Q: The target is a STAS domain-containing protein from Streptomyces: MSLPASAGSTTDVGRLPFSGELDMDSVPGVSARAAELRANGATCLVLDVRHITFADSTAVNLLLQLRQDGPLTLRGPLPEQLFRLLELTGTLPMFEIDETGSTDAA

The starting binder is a nanobody, numbered sequentially along its chain: QVQLVESGGGLVQPGGRLRLSCAASGFTSSIVRMQWYRQSPGTERELVAAIFPEVGITDYGDSVKGRFTISRDNAKTTVYLEMNSLKPEDTATYYCSAIDIDGEYWGRGTQVTVSS

Folding the sequences together gives this model.
């Protein structure tokens, strides 16, 4: 009987592309996709926030929940509106932000 | 109109306990963060504890970790600060603050005095 040679755990990056408005209409879909990636073995999520055109309190709550659920990196740079919202709510220091794309080639 | 109403302050002996409450009303946007600050005369305001009511994430100032607990009610519009093992150094005016998408709001404060 032949089995795969690698039996150890792997570090899998789950990637979440997004564009447009991150609000009550779109958050459920992003949340569901994130849960699916983690259930399928992703040990870290990378959410691409560069193309978010608007974020509200629902968006902030989603980002906090994803960070609470496990490792999360925001692929930046953050759009100006999102940056100001995270500053206002005091949540900006709670997120790991990849400004340079070092996580793109995982 | 937005209101934050603190209650529960008072005089207590060292080692004692108090529970502060902060009731929020009049918000038209969801509250993202609620928090307690404190200030003694001649000092700057110091963050005591914060909660993100929708997700339940909490944070604490170093000087109160392990002694104070922040929580919220089921409606997530009232937050509590359970203060245990109180010390004279905890004597301060305690202010409730809330942040929504529109800005940051402050209550008028409630006095806590820890003295023999």
């Amino acid at each position: 009987m032949s089995l795969p040679a690698s039996a150890g755990s792997t570090t899998d990056v789950g990637r979440l592309p997004f564009s447009g408005e991150l609000d009550m209409d779109s958050v459920p879909g992003v949340s569901a996709r994130a849960a699916e990636l983690r259930a399928n073995g992703a040990t870290c999520l990378v959410l691409d926030v560069r193309h978010i055109t608007f974020a509200d309190s629902t968006a902030v709550n989603l980002l906090l929940q994803l960070r609470q659920d496990g490792p999360l990196t925001l692929r930046g740079p953050l759009p100006e509106q999102l940056f100001r919202l995270l500053e206002l709510t005091g949540t900006l220091p709670m997120f790991e932000i990849d400004e340079t794309g070092s996580t793109d080639a995982a | 109109q937005v209101q934050l109403v603190e209650s529960g302050g008072g005089l207590v002996q060292p080692g004692g306990r108090l529970r502060l409450s902060c009731a929020a009303s009049g918000f038209t946007s969801s509250i993202v963060r609620m928090q307690w600050y404190r200030q003694s005369p001649g000092t700057e305001r110091e963050l005591v504890a914060a909660i993100f009511p929708e997700v339940g994430i909490t944070d604490y100032g170093d000087s109160v970790k392990g002694r104070f607990t922040i929580s919220r009610d089921n409606a997530k519009t009232t937050v509590y600060l359970e203060m245990n093992s109180l010390k004279p150094e905890d004597t301060a005016t305690y202010y409730c603050s809330a942040i929504d998408i529109d800005g940051e709001y402050w209550g008028r404060g409630t006095q806590v005095t820890v003295s023999s």

How does it sit?

A: All structures and binding changes here are computational predictions, not observations. The nanobody covers a mostly helical patch. In CDR1, Val32 rests on target Ser57, Val60 and Thr89. In CDR2, Phe52 lies against target Leu64, Thr91 and Met94, Glu54 meets Asn61, Val55 meets Asn61 and Leu64, and Ile57 meets Leu64 and Gln68. In CDR3, Ile99 sits against target Leu88 and Thr89, and Ile101 against Asp56.

Q: What does arginine in place of the binder's Gly103 do?

A: It is predicted to boost binding, and this mutant becomes the running best. Both residues only graze target Leu88 from CDR3, so the contacts don't explain the gain.

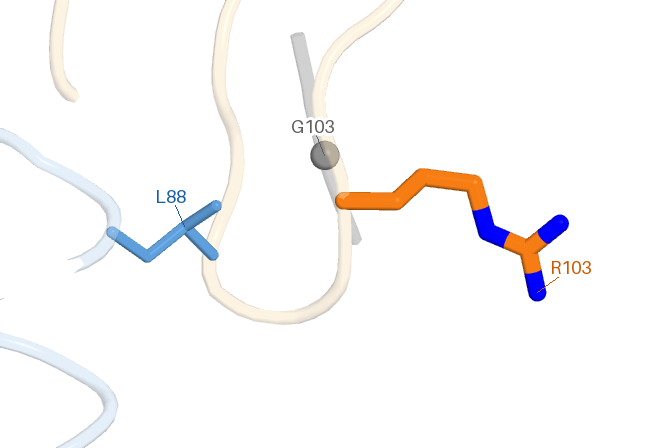
Arginine in place of Gly103 near target Leu88, with the old side chain gray, the new one orange and target residues blue. Here and below, any dashes link polar atoms that lie close in one sampled model; the text counts only contacts that most of the models share.

Q: And proline in place of Val55, with arginine in place of Asp102?

A: This mutant is expected to be a much weaker binder and cannot be placed reliably. Val55 lies against target Asn61 and Leu64, while Asp102 skims Leu88. Proline might distort CDR2, or the charge reversal might unsettle CDR3.

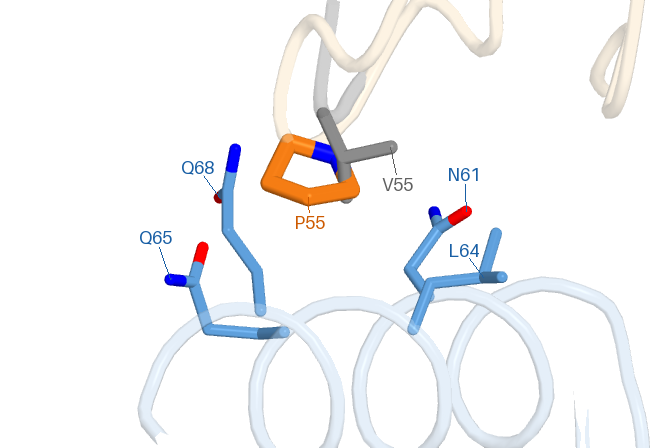
Proline in place of Val55, with target Asn61, Leu64, Gln65 and Gln68.

Q: Leucine in place of Phe52?

A: That is predicted to diminish binding sharply, leaving the binding position uncertain. Leucine is hydrophobic too, but probably too small to cover target Leu64, Thr91 and Met94 as the flat ring does.

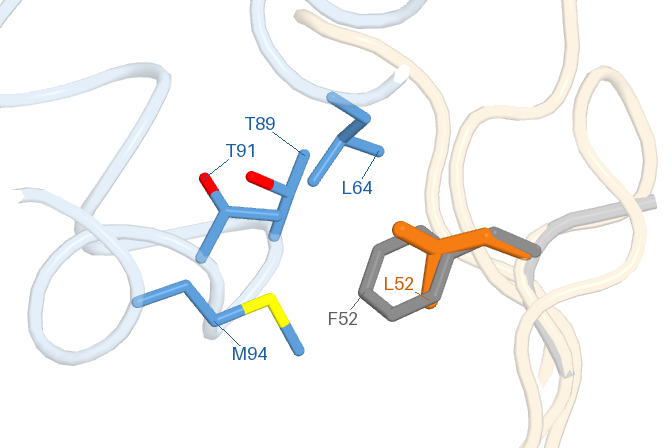
Leucine in place of Phe52, overlaid on the earlier pose, with target Leu64, Thr89, Thr91 and Met94.

Q: How does arginine in place of Ile99 fare?

A: A far weaker binder is expected. Isoleucine's snug contact with target Leu88 and Thr89 gives way to a hydrogen bond to the Leu88 backbone, and binder Val32 loses target Val60. The polar bond seems poor compensation for nonpolar packing.

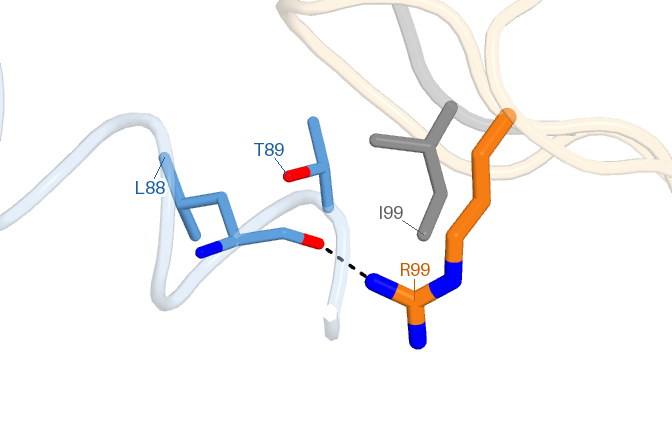
Arginine in place of Ile99, with target Leu88 and Thr89.

Q: What about serine in place of the binder's Ile57?

A: The substitution is predicted to diminish binding greatly, and no dependable pose emerges. Small, polar serine presumably cannot replace isoleucine's hydrophobic bulk against target Leu64 and Gln68.

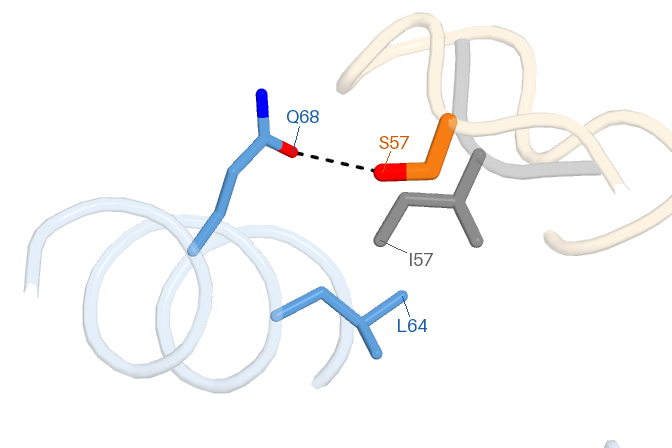
Serine in place of binder Ile57, with target Leu64 and Gln68.

Q: Valine in place of Arg103, with tryptophan in place of Glu104?

A: The pair is expected to make a weaker binder, so Arg103 and Glu104 stay. Both brush target Leu88; tryptophan does no more, and valine makes no lasting contact. Elsewhere, binder Ser30 and Val55 gain backbone hydrogen bonds to target Ser57 and Gln68 respectively, while binder Ile57 leaves target Leu64 and Gln68. Neither substitution can be singled out.

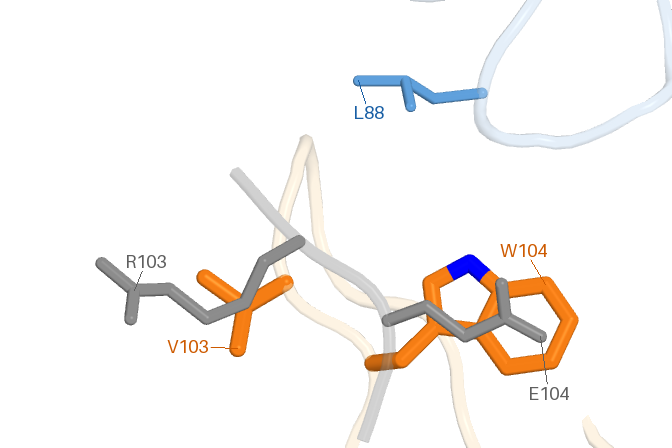
Tryptophan in place of Glu104 and valine in place of Arg103, with target Leu88.

Q: Tyrosine in place of Phe52, asparagine in place of Asp100 and serine in place of Ile101?

A: Together they are predicted to boost binding, and all three enter the running best. Tyrosine keeps the ring against target Leu64, Thr91 and Met94, and its hydroxyl adds hydrogen bonds to the backbone of Thr89 and Gly90. Binder position 100 stays peripheral, while Ser101 keeps target Asp56 and Ser57 but gives up Leu85. Binder Ser30, Val55 and Ile57 shift as in the previous mutant. The hydroxyl is a plausible contributor, though it is not isolated.

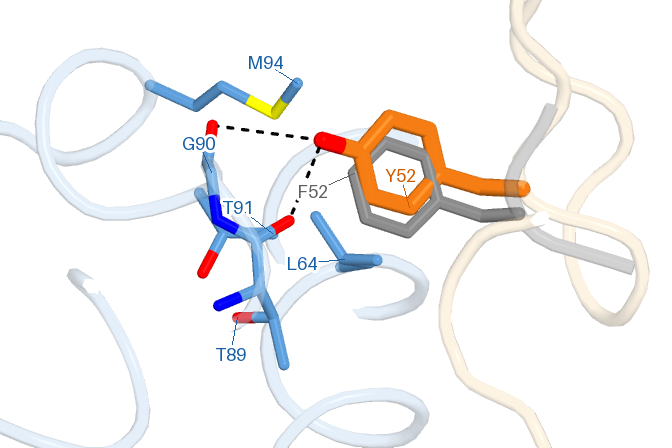
Tyrosine in place of Phe52, with target Leu64, Thr89, Gly90, Thr91 and Met94.

Q: Arginine in place of Tyr52?

A: This is expected to be a much weaker binder, with no trustworthy placement. Arginine can donate hydrogen bonds, but a flexible, charged chain probably suits the surface around target Leu64 and Met94 far less than an aromatic ring.

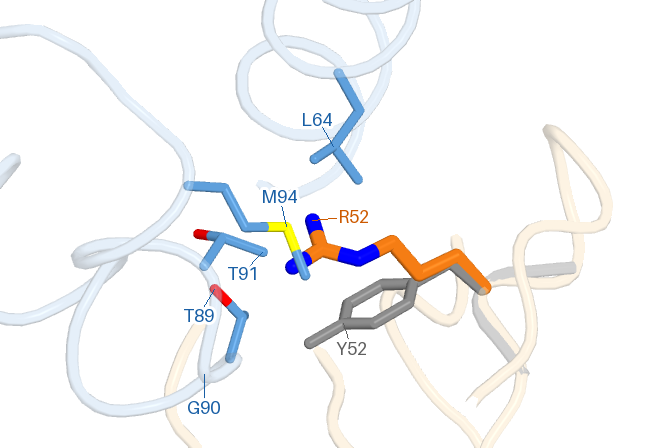
Arginine in place of Tyr52, overlaid on the earlier pose, with target Leu64, Thr89, Gly90, Thr91 and Met94.

Q: Glutamine in place of Val55, tryptophan in place of Ser101 and glutamate in place of Asp102?

A: The combination is predicted to diminish binding heavily. Glutamine hydrogen-bonds to target Asn61 but loses valine's backbone bond to Gln68. Tryptophan adds contact with target Phe54 and a backbone bond to Ser57, and position 102 still just skims Leu88. These contacts don't account for so large a loss.

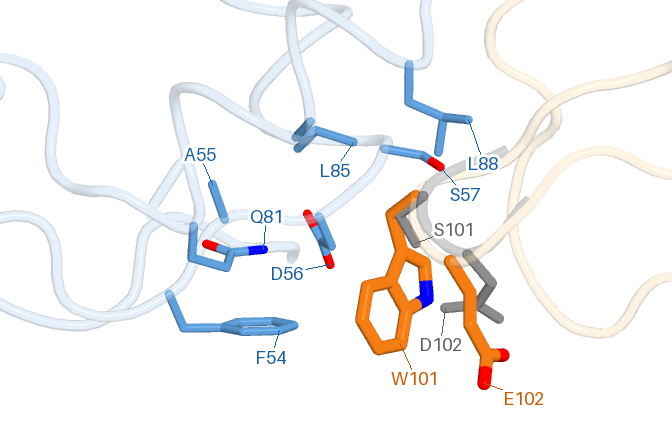
Tryptophan in place of Ser101 and glutamate in place of Asp102, with target residues including Phe54, Asp56, Ser57 and Leu88.

Q: Phenylalanine in place of Tyr52, with leucine in place of Ser101?

A: Expect a far weaker binder. The ring keeps its packing but loses the hydrogen bonds to target Thr89 and Gly90, while leucine touches target Asp56 and Ser57 as serine does. This fits a useful hydroxyl at 52, although leucine may also sit poorly beside those polar residues.

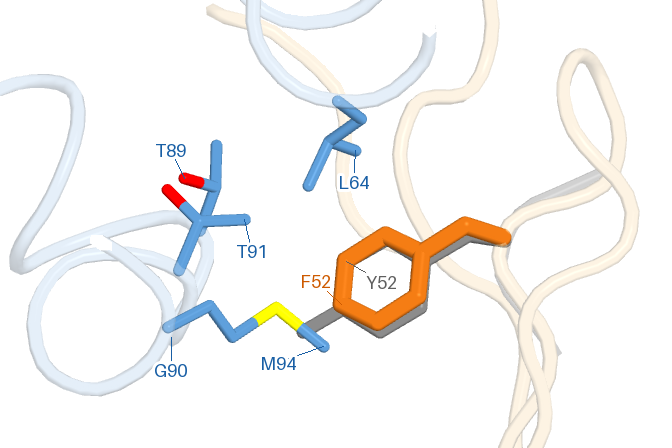
Phenylalanine in place of Tyr52, with target Leu64, Thr89, Gly90, Thr91 and Met94.

Q: Glutamate in place of Ser29, with proline in place of Ser30?

A: These CDR1 substitutions are predicted to boost binding, and both join the running best. Where Ser29 hardly reaches target Ser57, glutamate presses against it and hydrogen-bonds to its side chain and backbone, despite the like charge of target Asp56 nearby. Proline keeps position 30's backbone bond to Ser57, adds packing and may stiffen the loop. Binder Ser101 also gains hydrogen bonds to Ser57.

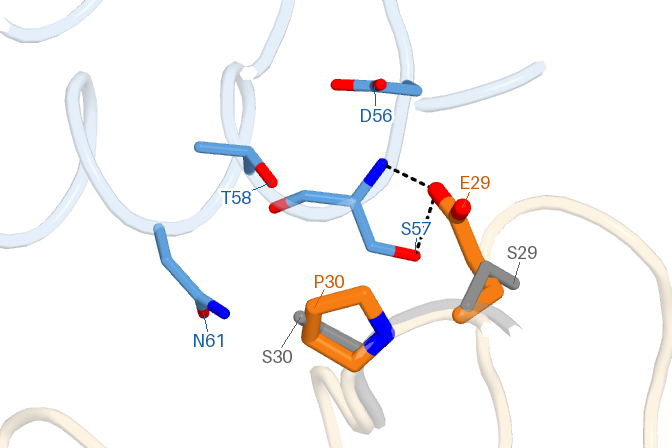
Proline in place of Ser30 and glutamate in place of Ser29, with target Asp56, Ser57, Thr58 and Asn61.

Q: Aspartate in place of Glu29?

A: Predicted binding is about unchanged, and the running best keeps glutamate. The shorter acid still hydrogen-bonds to the side chain of target Ser57, but loses the packing and the bond to its backbone. Binder Ser101's side-chain bonds to Ser57 go too, so these extras appear dispensable here.

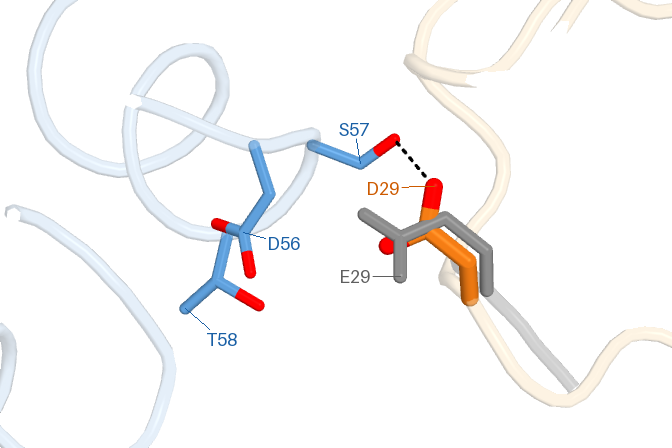
Aspartate in place of Glu29, with target Asp56, Ser57 and Thr58.

Q: Aspartate in place of Ile99, with tyrosine in place of Ser101?

A: They are predicted to diminish binding severely, and the pose becomes unreliable. A charge where isoleucine meets target Leu88 and Thr89 could be costly, as could a bulky ring where serine nestles beside target Asp56 and Ser57.

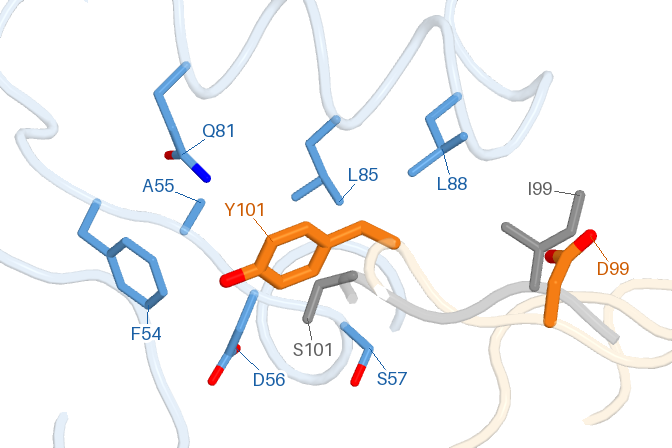
Tyrosine in place of Ser101 and aspartate in place of Ile99, with target residues including Asp56, Ser57, Leu85 and Leu88.

Q: What does arginine in place of Ile99 do in this running best?

A: The mutant is expected to be a weaker binder. Arginine touches target Thr89 but loses Leu88, again suggesting that this spot prefers a nonpolar side chain.

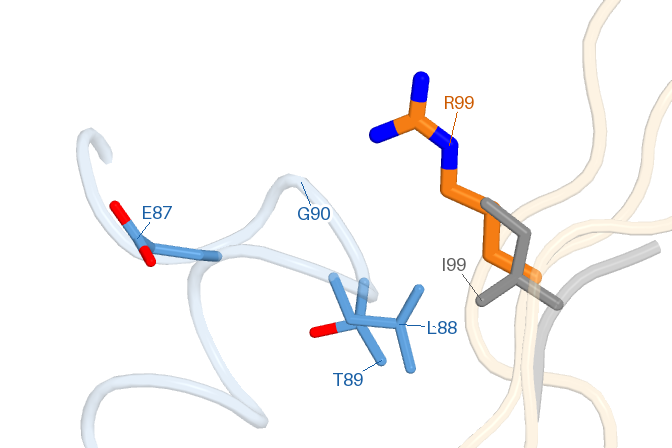
Arginine in place of Ile99, with target Glu87, Leu88, Thr89 and Gly90.

Q: Threonine in place of Glu29, with leucine in place of Glu54?

A: The pair is predicted to diminish binding greatly. Threonine scarcely reaches target Ser57, forfeiting glutamate's hydrogen bonds, and binder Ser101 loses its bond to the Ser57 backbone. Leucine meets target Asn61 as Glu54 does. The lost bonds may be responsible, but removing the charge at 54 could also matter.

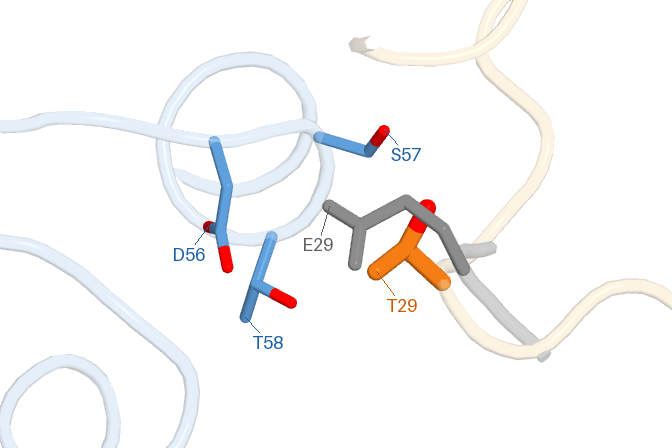
Threonine in place of Glu29, with target Asp56, Ser57 and Thr58.

Q: Phenylalanine in place of Ile99?

A: A much weaker binder is expected. The ring still lies against target Leu88 and Thr89, but binder Glu29 and Pro30 lose some of their hold on target Ser57. The extra bulk may nudge CDR1 away, so shape seems to matter as well as hydrophobicity.

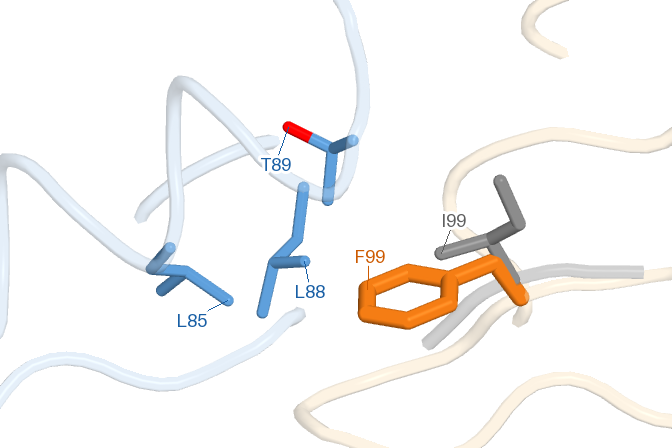
Phenylalanine in place of Ile99, with target Leu85, Leu88 and Thr89.

Q: Phenylalanine in place of Glu29, isoleucine in place of Pro30 and glycine in place of Val32?

A: This set is predicted to diminish binding steeply, with no convincing pose. It removes the carboxylate that bonds to target Ser57, the rigid proline beside it, and the side chain resting on target Ser57, Val60 and Thr89. Any of these could contribute.

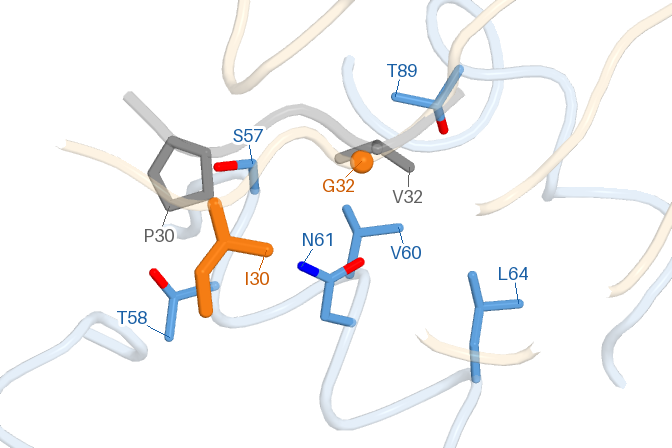
Glycine in place of Val32 and isoleucine in place of Pro30, with target residues including Ser57, Val60 and Thr89.

Q: Arginine in place of Pro30?

A: It is expected to give a weaker binder. The backbone bond to target Ser57 survives, but proline's packing goes. Binder Ile31 loses its backbone bond to target Asn61, and binder Ser101 its side-chain bonds to Ser57. Proline may be holding CDR1 in a helpful shape.

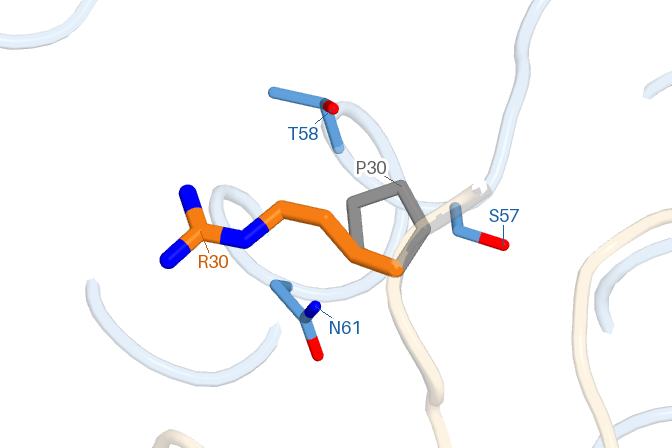
Arginine in place of Pro30, with target Ser57, Thr58 and Asn61.

Q: Which design comes out best overall?

A: The one carrying Glu29, Pro30, Tyr52, Asn100, Ser101 and Arg103, which is expected to be a much stronger binder than the start and has a confidently modelled interface: QVQLVESGGGLVQPGGRLRLSCAASGFTEPIVRMQWYRQSPGTERELVAAIYPEVGITDYGDSVKGRFTISRDNAKTTVYLEMNSLKPEDTATYYCSAINSDREYWGRGTQVTVSS

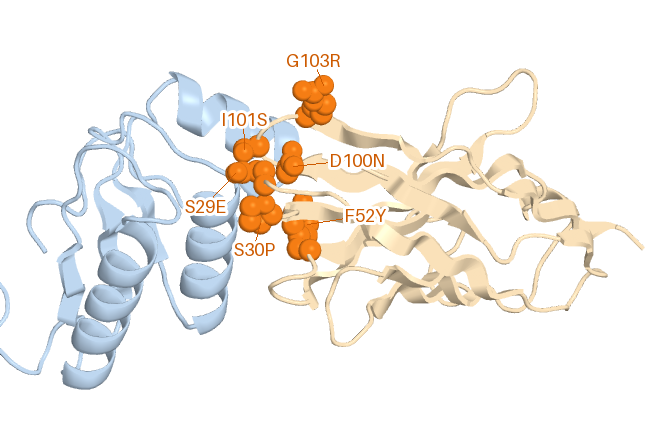
The whole final complex, target pale blue and binder pale orange, with side chains that differ from the start as orange spheres.

Q: What does this target want from a binder?

A: The predictions favor an aromatic ring at binder position 52, over target Leu64, Thr91 and Met94, probably best as tyrosine bonding to the backbone of Thr89 and Gly90. They favor compact, nonpolar isoleucine at 99, against target Leu88 and Thr89, and isoleucine over serine at binder position 57, which ends up against target Met94. Val32 and Val55 add packing, though neither is varied alone.

Around target Ser57, they favor glutamate or aspartate at binder position 29, proline at 30 and, less certainly, small, polar serine at 101. Arg103 is favored over glycine for reasons the contacts don't reveal.

They argue against arginine at 30, 52 or 99, leucine at 52 and phenylalanine at 99, and against trading a close nonpolar fit for a new hydrogen bond.